# Interface edits in a minibinder for the nitrite reductase (NADH) small subunit

The target was the nitrite reductase (NADH) small subunit: MVQAVSTPQQTAVQDWVDVCALADIFPNTGVCALVQDKQVAIYRVQIDDQDQVYALDNFDPFSQANVLSRGILGDRQGVLKVASPIYKQNFSLETGQCLDNDEVSVPTYAIQVVEGRVQVSIA

The starting minibinder was: DYFTKLDKELWSRLEDIAEELEDLYYNGATHKDLYKIFQKLNKVGKKLDENPDVHDEVFELYVEVKDMAAKVLKKNKINPEVSYYYGQ

All structures and effects on binding described here were predicted by computation, and none was measured in an experiment.

## The binder's helices and tail loop

The first mutant changed binder phenylalanine 38 to methionine in helix 2, where the ring had rested against target Phe26 and Thr29. Predicted binding was essentially unchanged, so the start remained the running best. Met38 lost Thr29 but still met Phe26, suggesting that a flexible hydrophobic chain could do much of the ring's work.

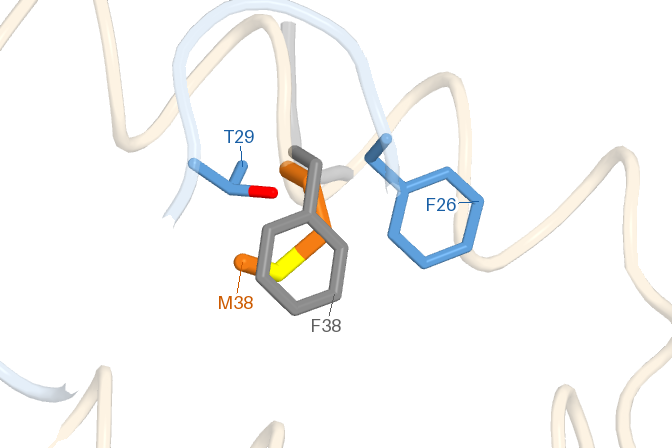
Phenylalanine 38 to methionine, with the old side chain in gray, the new one in orange, and target Phe26 and Thr29 in blue. In every panel, a dashed line is a polar contact in that particular model; a bond that most other predictions lack is treated as absent in the text.

Lysine 66 to tryptophan, in helix 3, was paired with glutamate 81 to tyrosine, in the tail loop. The lysine had hydrogen-bonded to the backbone of target Arg70 and Gly71. The glutamate had touched target Cys20, bonded to the Ala21 backbone and formed a salt bridge with Arg117, while lying near the like-charged Asp24. This was a far poorer predicted binder. Both rings only grazed the target, so polar bonds had apparently been traded for little packing.

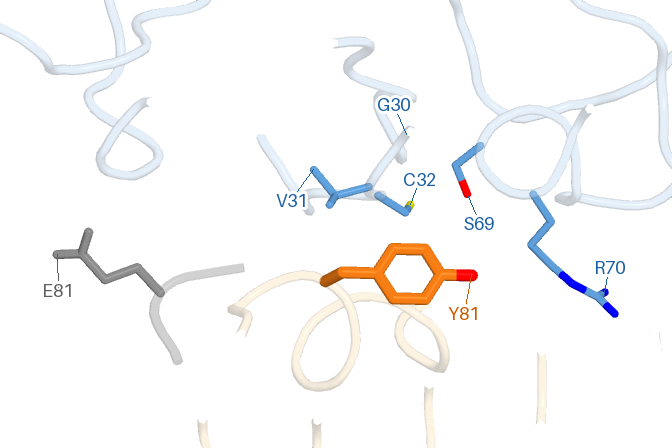
Glutamate 81 to tyrosine near target Val31, Cys32 and Arg70, with the old binder laid onto the new pose.

Phenylalanine 59 to aspartate replaced a helix 3 ring that lay against target Ile72, Pro85 and Lys88. The edit was predicted to impair binding severely. No reliable bound arrangement emerged, leaving the new contacts unknown, but a small charged group probably suited this largely nonpolar patch badly.

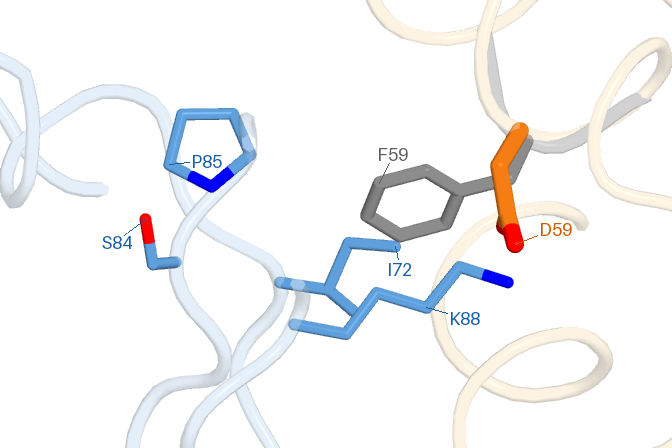
Phenylalanine 59 to aspartate, laid onto the earlier pose beside target Ile72, Pro85 and Lys88.

In helix 2, tyrosine 35 to phenylalanine came with leucine 48 to glycine. The tyrosine had contacted target Phe26 and Pro27, and the leucine target Ile72. Predicted binding held level, and neither edit was kept. Binder Phe35 retained both partners, so that packing did not seem to need the hydroxyl. Gly48 made no lasting contact, and the structure did not explain why this loss was tolerated.

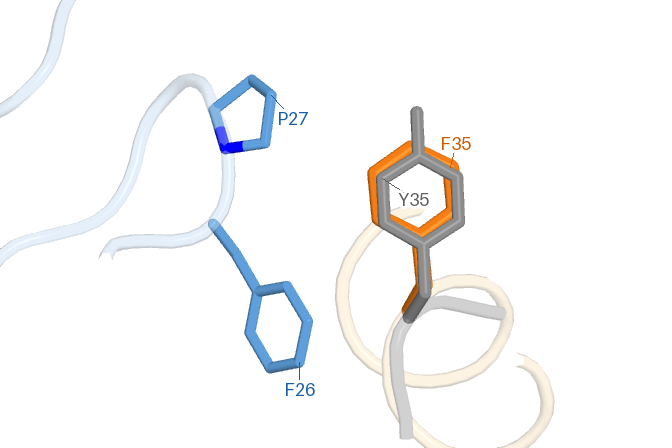
Tyrosine 35 to phenylalanine beside target Phe26 and Pro27.

The next mutant combined leucine 34 to methionine with glutamate 81 to serine. The leucine had leaned on target Phe26 from helix 2, while the glutamate sat among target Cys20, Ala21, Asp24 and Arg117. The pair was predicted to improve binding and became the running best. Binder Met34 stayed on Phe26, Ser81 made only light contact, and Tyr84 and Tyr85 gained packing on target Thr29 and Arg70, respectively. Relief of repulsion from Asp24, or methionine's adaptable fit, may have outweighed the lost salt bridge and hydrogen bonds, but neither edit was tested alone.

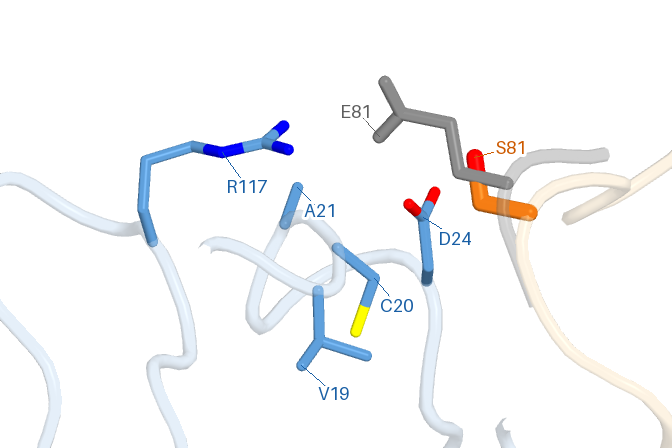
Glutamate 81 to serine among target Cys20, Ala21, Asp24 and Arg117.

Tyrosine 85 to glycine removed the tail ring that now rested on target Arg70. The result was a better predicted binder, and the edit was carried forward. Gly85 hardly reached Arg70, but binder Tyr86 packed there instead. Glycine's backbone freedom may have let the neighbouring ring take up a more favourable position.

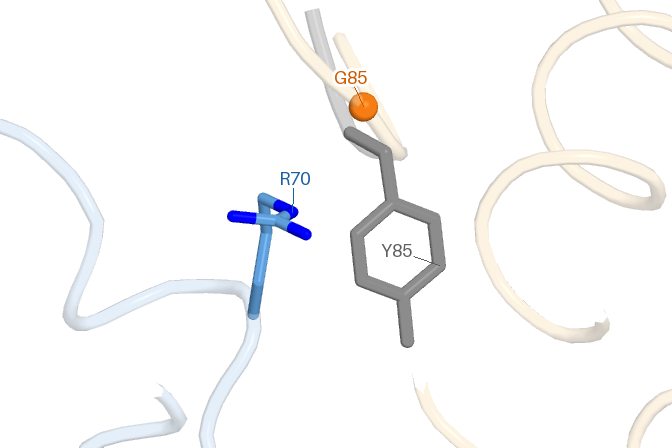
Tyrosine 85 to glycine beside target Arg70.

## The surfaces around target Phe26 and Ile72

Phenylalanine 38 to glutamine and leucine 73 to valine altered binder side chains that met target Phe26 from helices 2 and 3, the former also touching Thr29. Predicted binding fell sharply. Gln38 kept both partners, whereas Val73 no longer held a contact. A polar amide and a shorter chain probably gave Phe26 poorer hydrophobic cover, though their shares could not be separated.

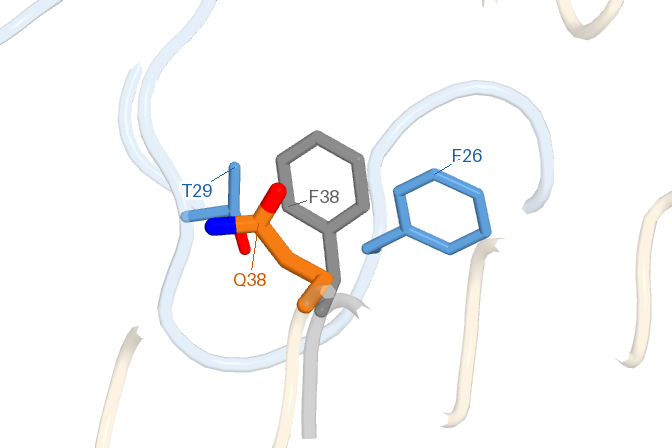
Phenylalanine 38 to glutamine with target Phe26 and Thr29.

Tyrosine 35 to isoleucine was tried with phenylalanine 59 to glutamine. The first ring had covered target Phe26 and Pro27, and the second Ile72, Pro85 and Lys88. This mutant was a much poorer predicted binder than the running best. Ile35 lost steady contact and Gln59 merely brushed target Lys88, so both nonpolar patches had probably lost useful packing.

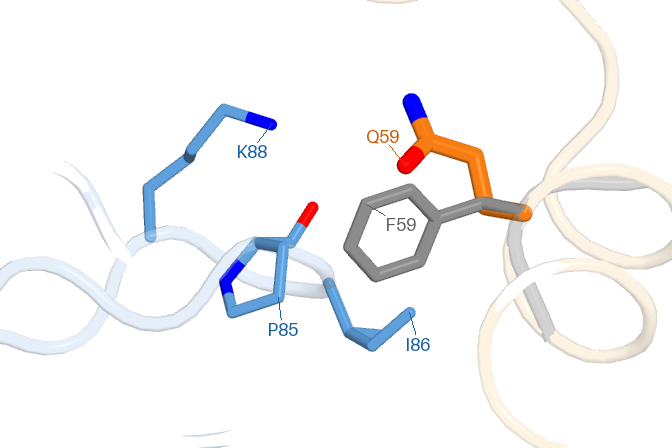
Phenylalanine 59 to glutamine near target Pro85, Ile86 and Lys88, with the old binder laid onto the new pose.

Aspartate 49 to tyrosine accompanied lysine 66 to tryptophan. The aspartate, in helix 2, had formed a salt bridge with target Lys81, while the lysine now only skimmed target Arg70 and Gly71. Together the edits were predicted to impair binding greatly. Tyr49 packed against target Ile72, Ala83 and Lys88, and Trp66 against Arg70. However, the salt bridge disappeared, binder Asn42 lost hydrogen bonds, and binder Leu48 left Ile72. The added bulk may have disturbed the fit of helix 2.

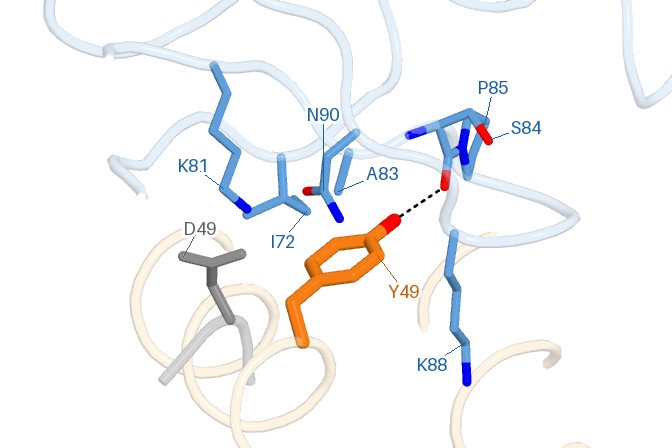
Aspartate 49 to tyrosine among target Ile72, Lys81, Ala83 and Lys88.

Methionine 34 to valine and glycine 45 to valine both lay in helix 2, where the methionine contacted target Phe26 and the glycine just reached Ile72. A far poorer predicted binder resulted. Val34 still met Phe26 and Val45 gained little, while binder Asn42 lost hydrogen bonds, Phe59 left target Ile72, and Asp49 approached the like-charged target Asp75. Valine branches close to the backbone and is not favoured in helices, so either edit could have shifted the helix.

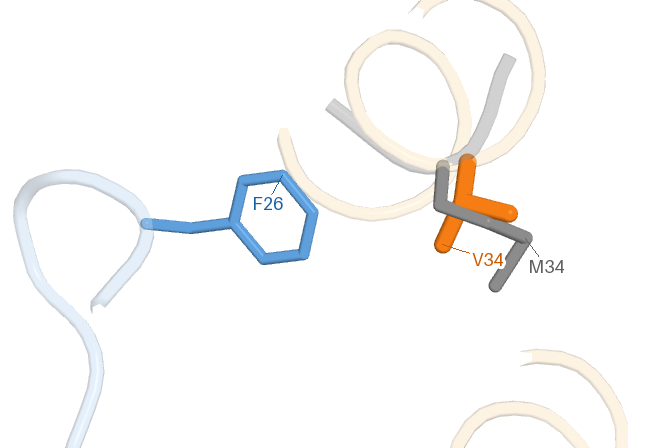
Methionine 34 to valine beside target Phe26.

## Target Arg70 and its neighbours

In the tail, serine 83 to glutamine was combined with glycine 85 to tyrosine. The serine's backbone had hydrogen-bonded to that of target Cys32, and the glycine had lightly touched Arg70. The combination was predicted to impair binding. Gln83 preserved the backbone bond, and Tyr85 returned to Arg70. Since removing that tyrosine alone had helped, its return was the likelier cause.

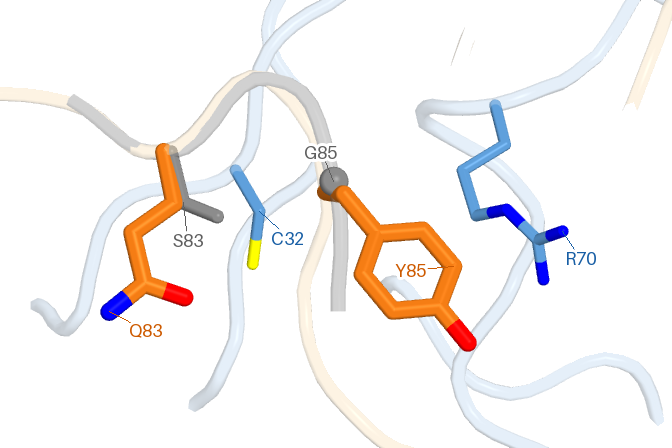
Serine 83 to glutamine and glycine 85 to tyrosine, with target Cys32 and Arg70.

Histidine 31 to tyrosine came with valine 63 to tyrosine. The histidine, in helix 2, had rested on target Phe26, and the valine, in helix 3, had scarcely reached target Arg70 and Pro85. This mutant was a better predicted binder and became the running best. Tyr31 kept Phe26 and added a hydrogen bond to the target Ala23 backbone. Tyr63 packed against target Ile72 and Pro85, taking over the latter from binder Phe59. The longer reach of either ring could explain the gain.

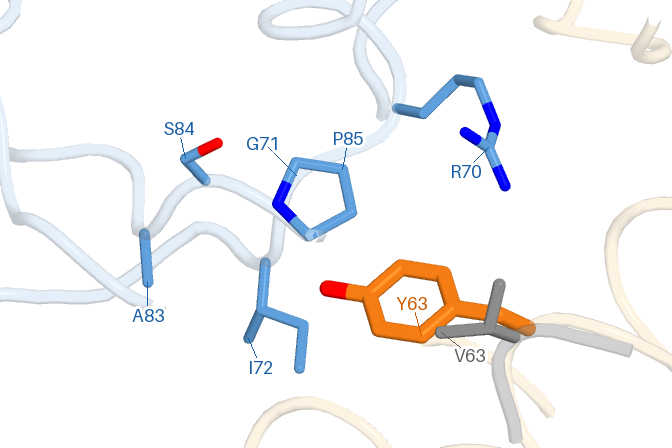
Valine 63 to tyrosine near target Arg70, Ile72 and Pro85.

Leucine 48 to arginine and lysine 66 to aspartate followed. The leucine had lain against target Ile72, and the lysine was again bonded to the Arg70 backbone. Predicted binding worsened. Although Asp66 formed a salt bridge with target Arg70, Arg48 left Ile72 and lay against the positively charged target Lys88. Because a mutant with glycine at 48 had been tolerated, repulsion seemed a likelier explanation than lost packing, though Asp66 might also have contributed.

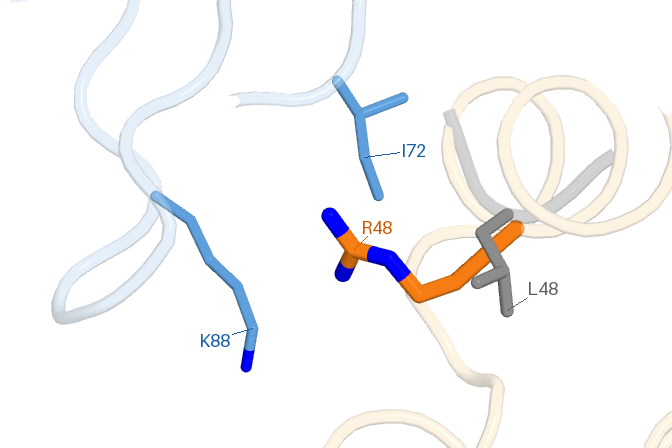
Leucine 48 to arginine with target Ile72 and Lys88.

Phenylalanine 59 to arginine replaced the ring that now touched target Ile72 and Lys88. On its own, it produced a far poorer predicted binder. The complex could not be modelled with confidence. With both charges having fared badly here, the position appeared to need a nonpolar side chain.

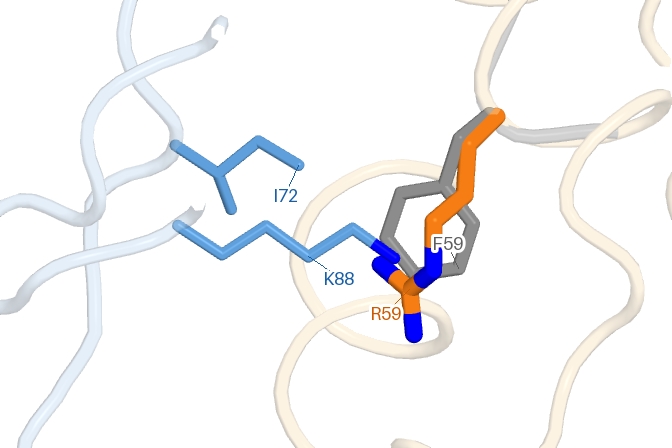
Phenylalanine 59 to arginine, laid onto the earlier pose beside target Ile72 and Lys88.

## Target residues 23 to 29

Asparagine 42 to tyrosine was paired with glycine 85 to aspartate. From helix 2, the asparagine had hydrogen-bonded to target Thr29 and the backbone of Pro27 and Asn28, while the glycine grazed Arg70. Predicted binding was about the same, and the running best stood. Tyr42 packed against Asn28, perhaps offsetting the lost bonds. Asp85 touched Arg70 only faintly and formed no salt bridge.

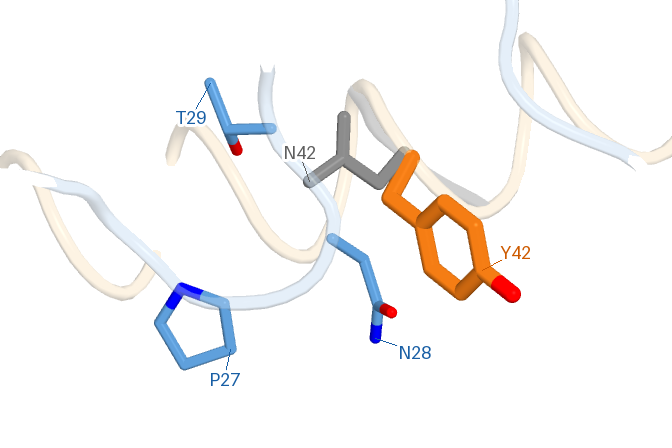
Asparagine 42 to tyrosine beside target Pro27, Asn28 and Thr29.

Asparagine 42 to tyrosine, replacing the same hydrogen-bonding amide, was then combined with methionine 34 to tyrosine, at a contact with target Phe26. This pairing was predicted to impair binding. Tyr42 again met target Asn28 and Tyr34 stayed on Phe26, but binder Tyr84 lost target Thr29. Comparison with the previous mutant suggested, without isolating it, that a ring at 34 crowded the site.

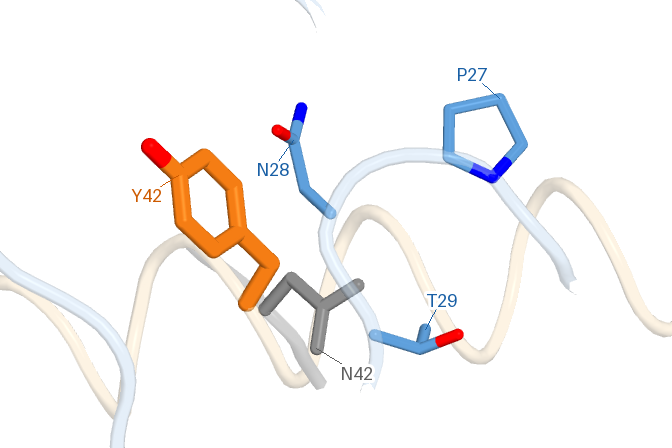
Asparagine 42 to tyrosine in this pairing, with target Pro27, Asn28 and Thr29.

Isoleucine 78 to valine and asparagine 79 to lysine changed the tail loop. The isoleucine had no persistent target contact, whereas the asparagine touched target Asp24 and bonded to its backbone. The mutant was a poorer predicted binder. Val78 brushed target Phe26, and Lys79 kept the old contacts while adding a salt bridge to Asp24, a bond to the Ala23 backbone and packing on Phe26. Binder Asn42 lost target Thr29 and binder Ser81 exchanged Cys20 for Asp24, but the contacts did not clearly explain the decline.

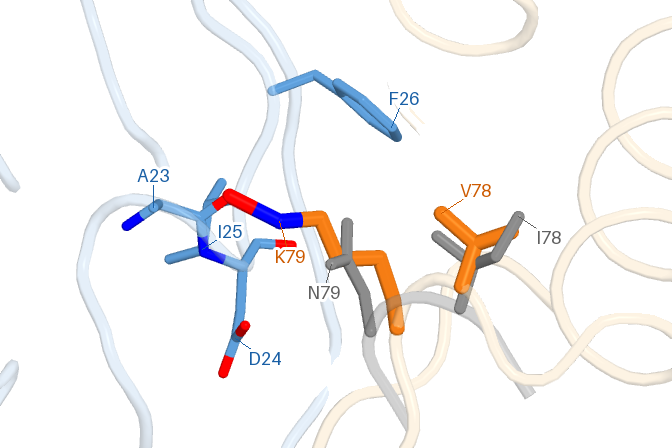
Asparagine 79 to lysine and isoleucine 78 to valine near target Ala23, Asp24 and Phe26.

## Helix 3 and the tail beside target Arg70

Tyrosine 63 to valine was tried with glycine 85 to glutamate. The tyrosine had covered target Ile72 and Pro85, and the glycine had skimmed Arg70. Predicted binding hardly moved, and the edits were not kept. Val63 hydrogen-bonded through its backbone to target Arg70, Glu85 made only slight contact, and binder Phe59 and Tyr86 picked up target Pro85. These contacts may have made up for the missing ring, or Tyr31 may have supplied much of the earlier gain.

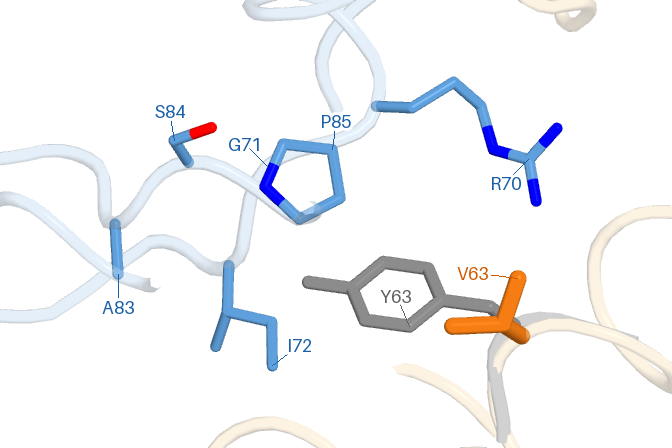
Tyrosine 63 to valine near target Arg70, Ile72 and Pro85.

## The whole interface

The overall best design carried Tyr31, Met34, Tyr63, Ser81 and Gly85, and was a far better predicted binder than the start.

Its sequence was: DYFTKLDKELWSRLEDIAEELEDLYYNGATYKDMYKIFQKLNKVGKKLDENPDVHDEVFELYYEVKDMAAKVLKKNKINPSVSYGYGQ

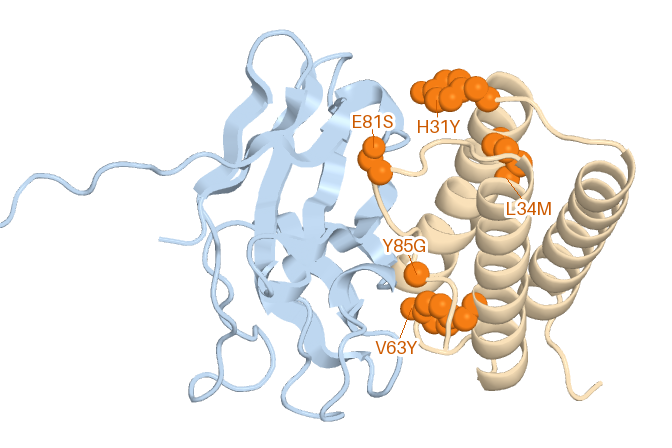
The whole complex, with the target in pale blue, the binder in pale orange, and side chains that differ from the start as orange spheres.

The predictions favoured hydrophobic cover of two target patches. Around target Phe26, this came from binder Tyr31, Met34, Tyr35, Phe38, Leu73 and Tyr84. Methionine at 38 and phenylalanine at 35 were tolerated, while paired edits that included glutamine at 38, isoleucine at 35, valine at 73, or valine or tyrosine at 34 fared worse. Around target Ile72 and Pro85, binder Phe59 was the clearest requirement, supported by Tyr62 and the more replaceable Leu48 and Tyr63.

Around those patches, the favoured design paired binder Asp49, Asp56 and Asp67 with target Lys81, Lys88 and Arg70, respectively, and used Asn42, Lys66, Asn79 and Ser83 for hydrogen bonds to the target backbone. Its tail had a small neutral residue at 81, and at 85 glycine did better than tyrosine, with acidic residues tolerated in paired edits.

Above all, the predictions argued against charged or polar side chains at binder position 59. On the less direct evidence of paired edits, they also disfavoured positive charge at 48, valine at 45, lysine at 79, and large rings at 49, 66 or 81, even where these added contacts.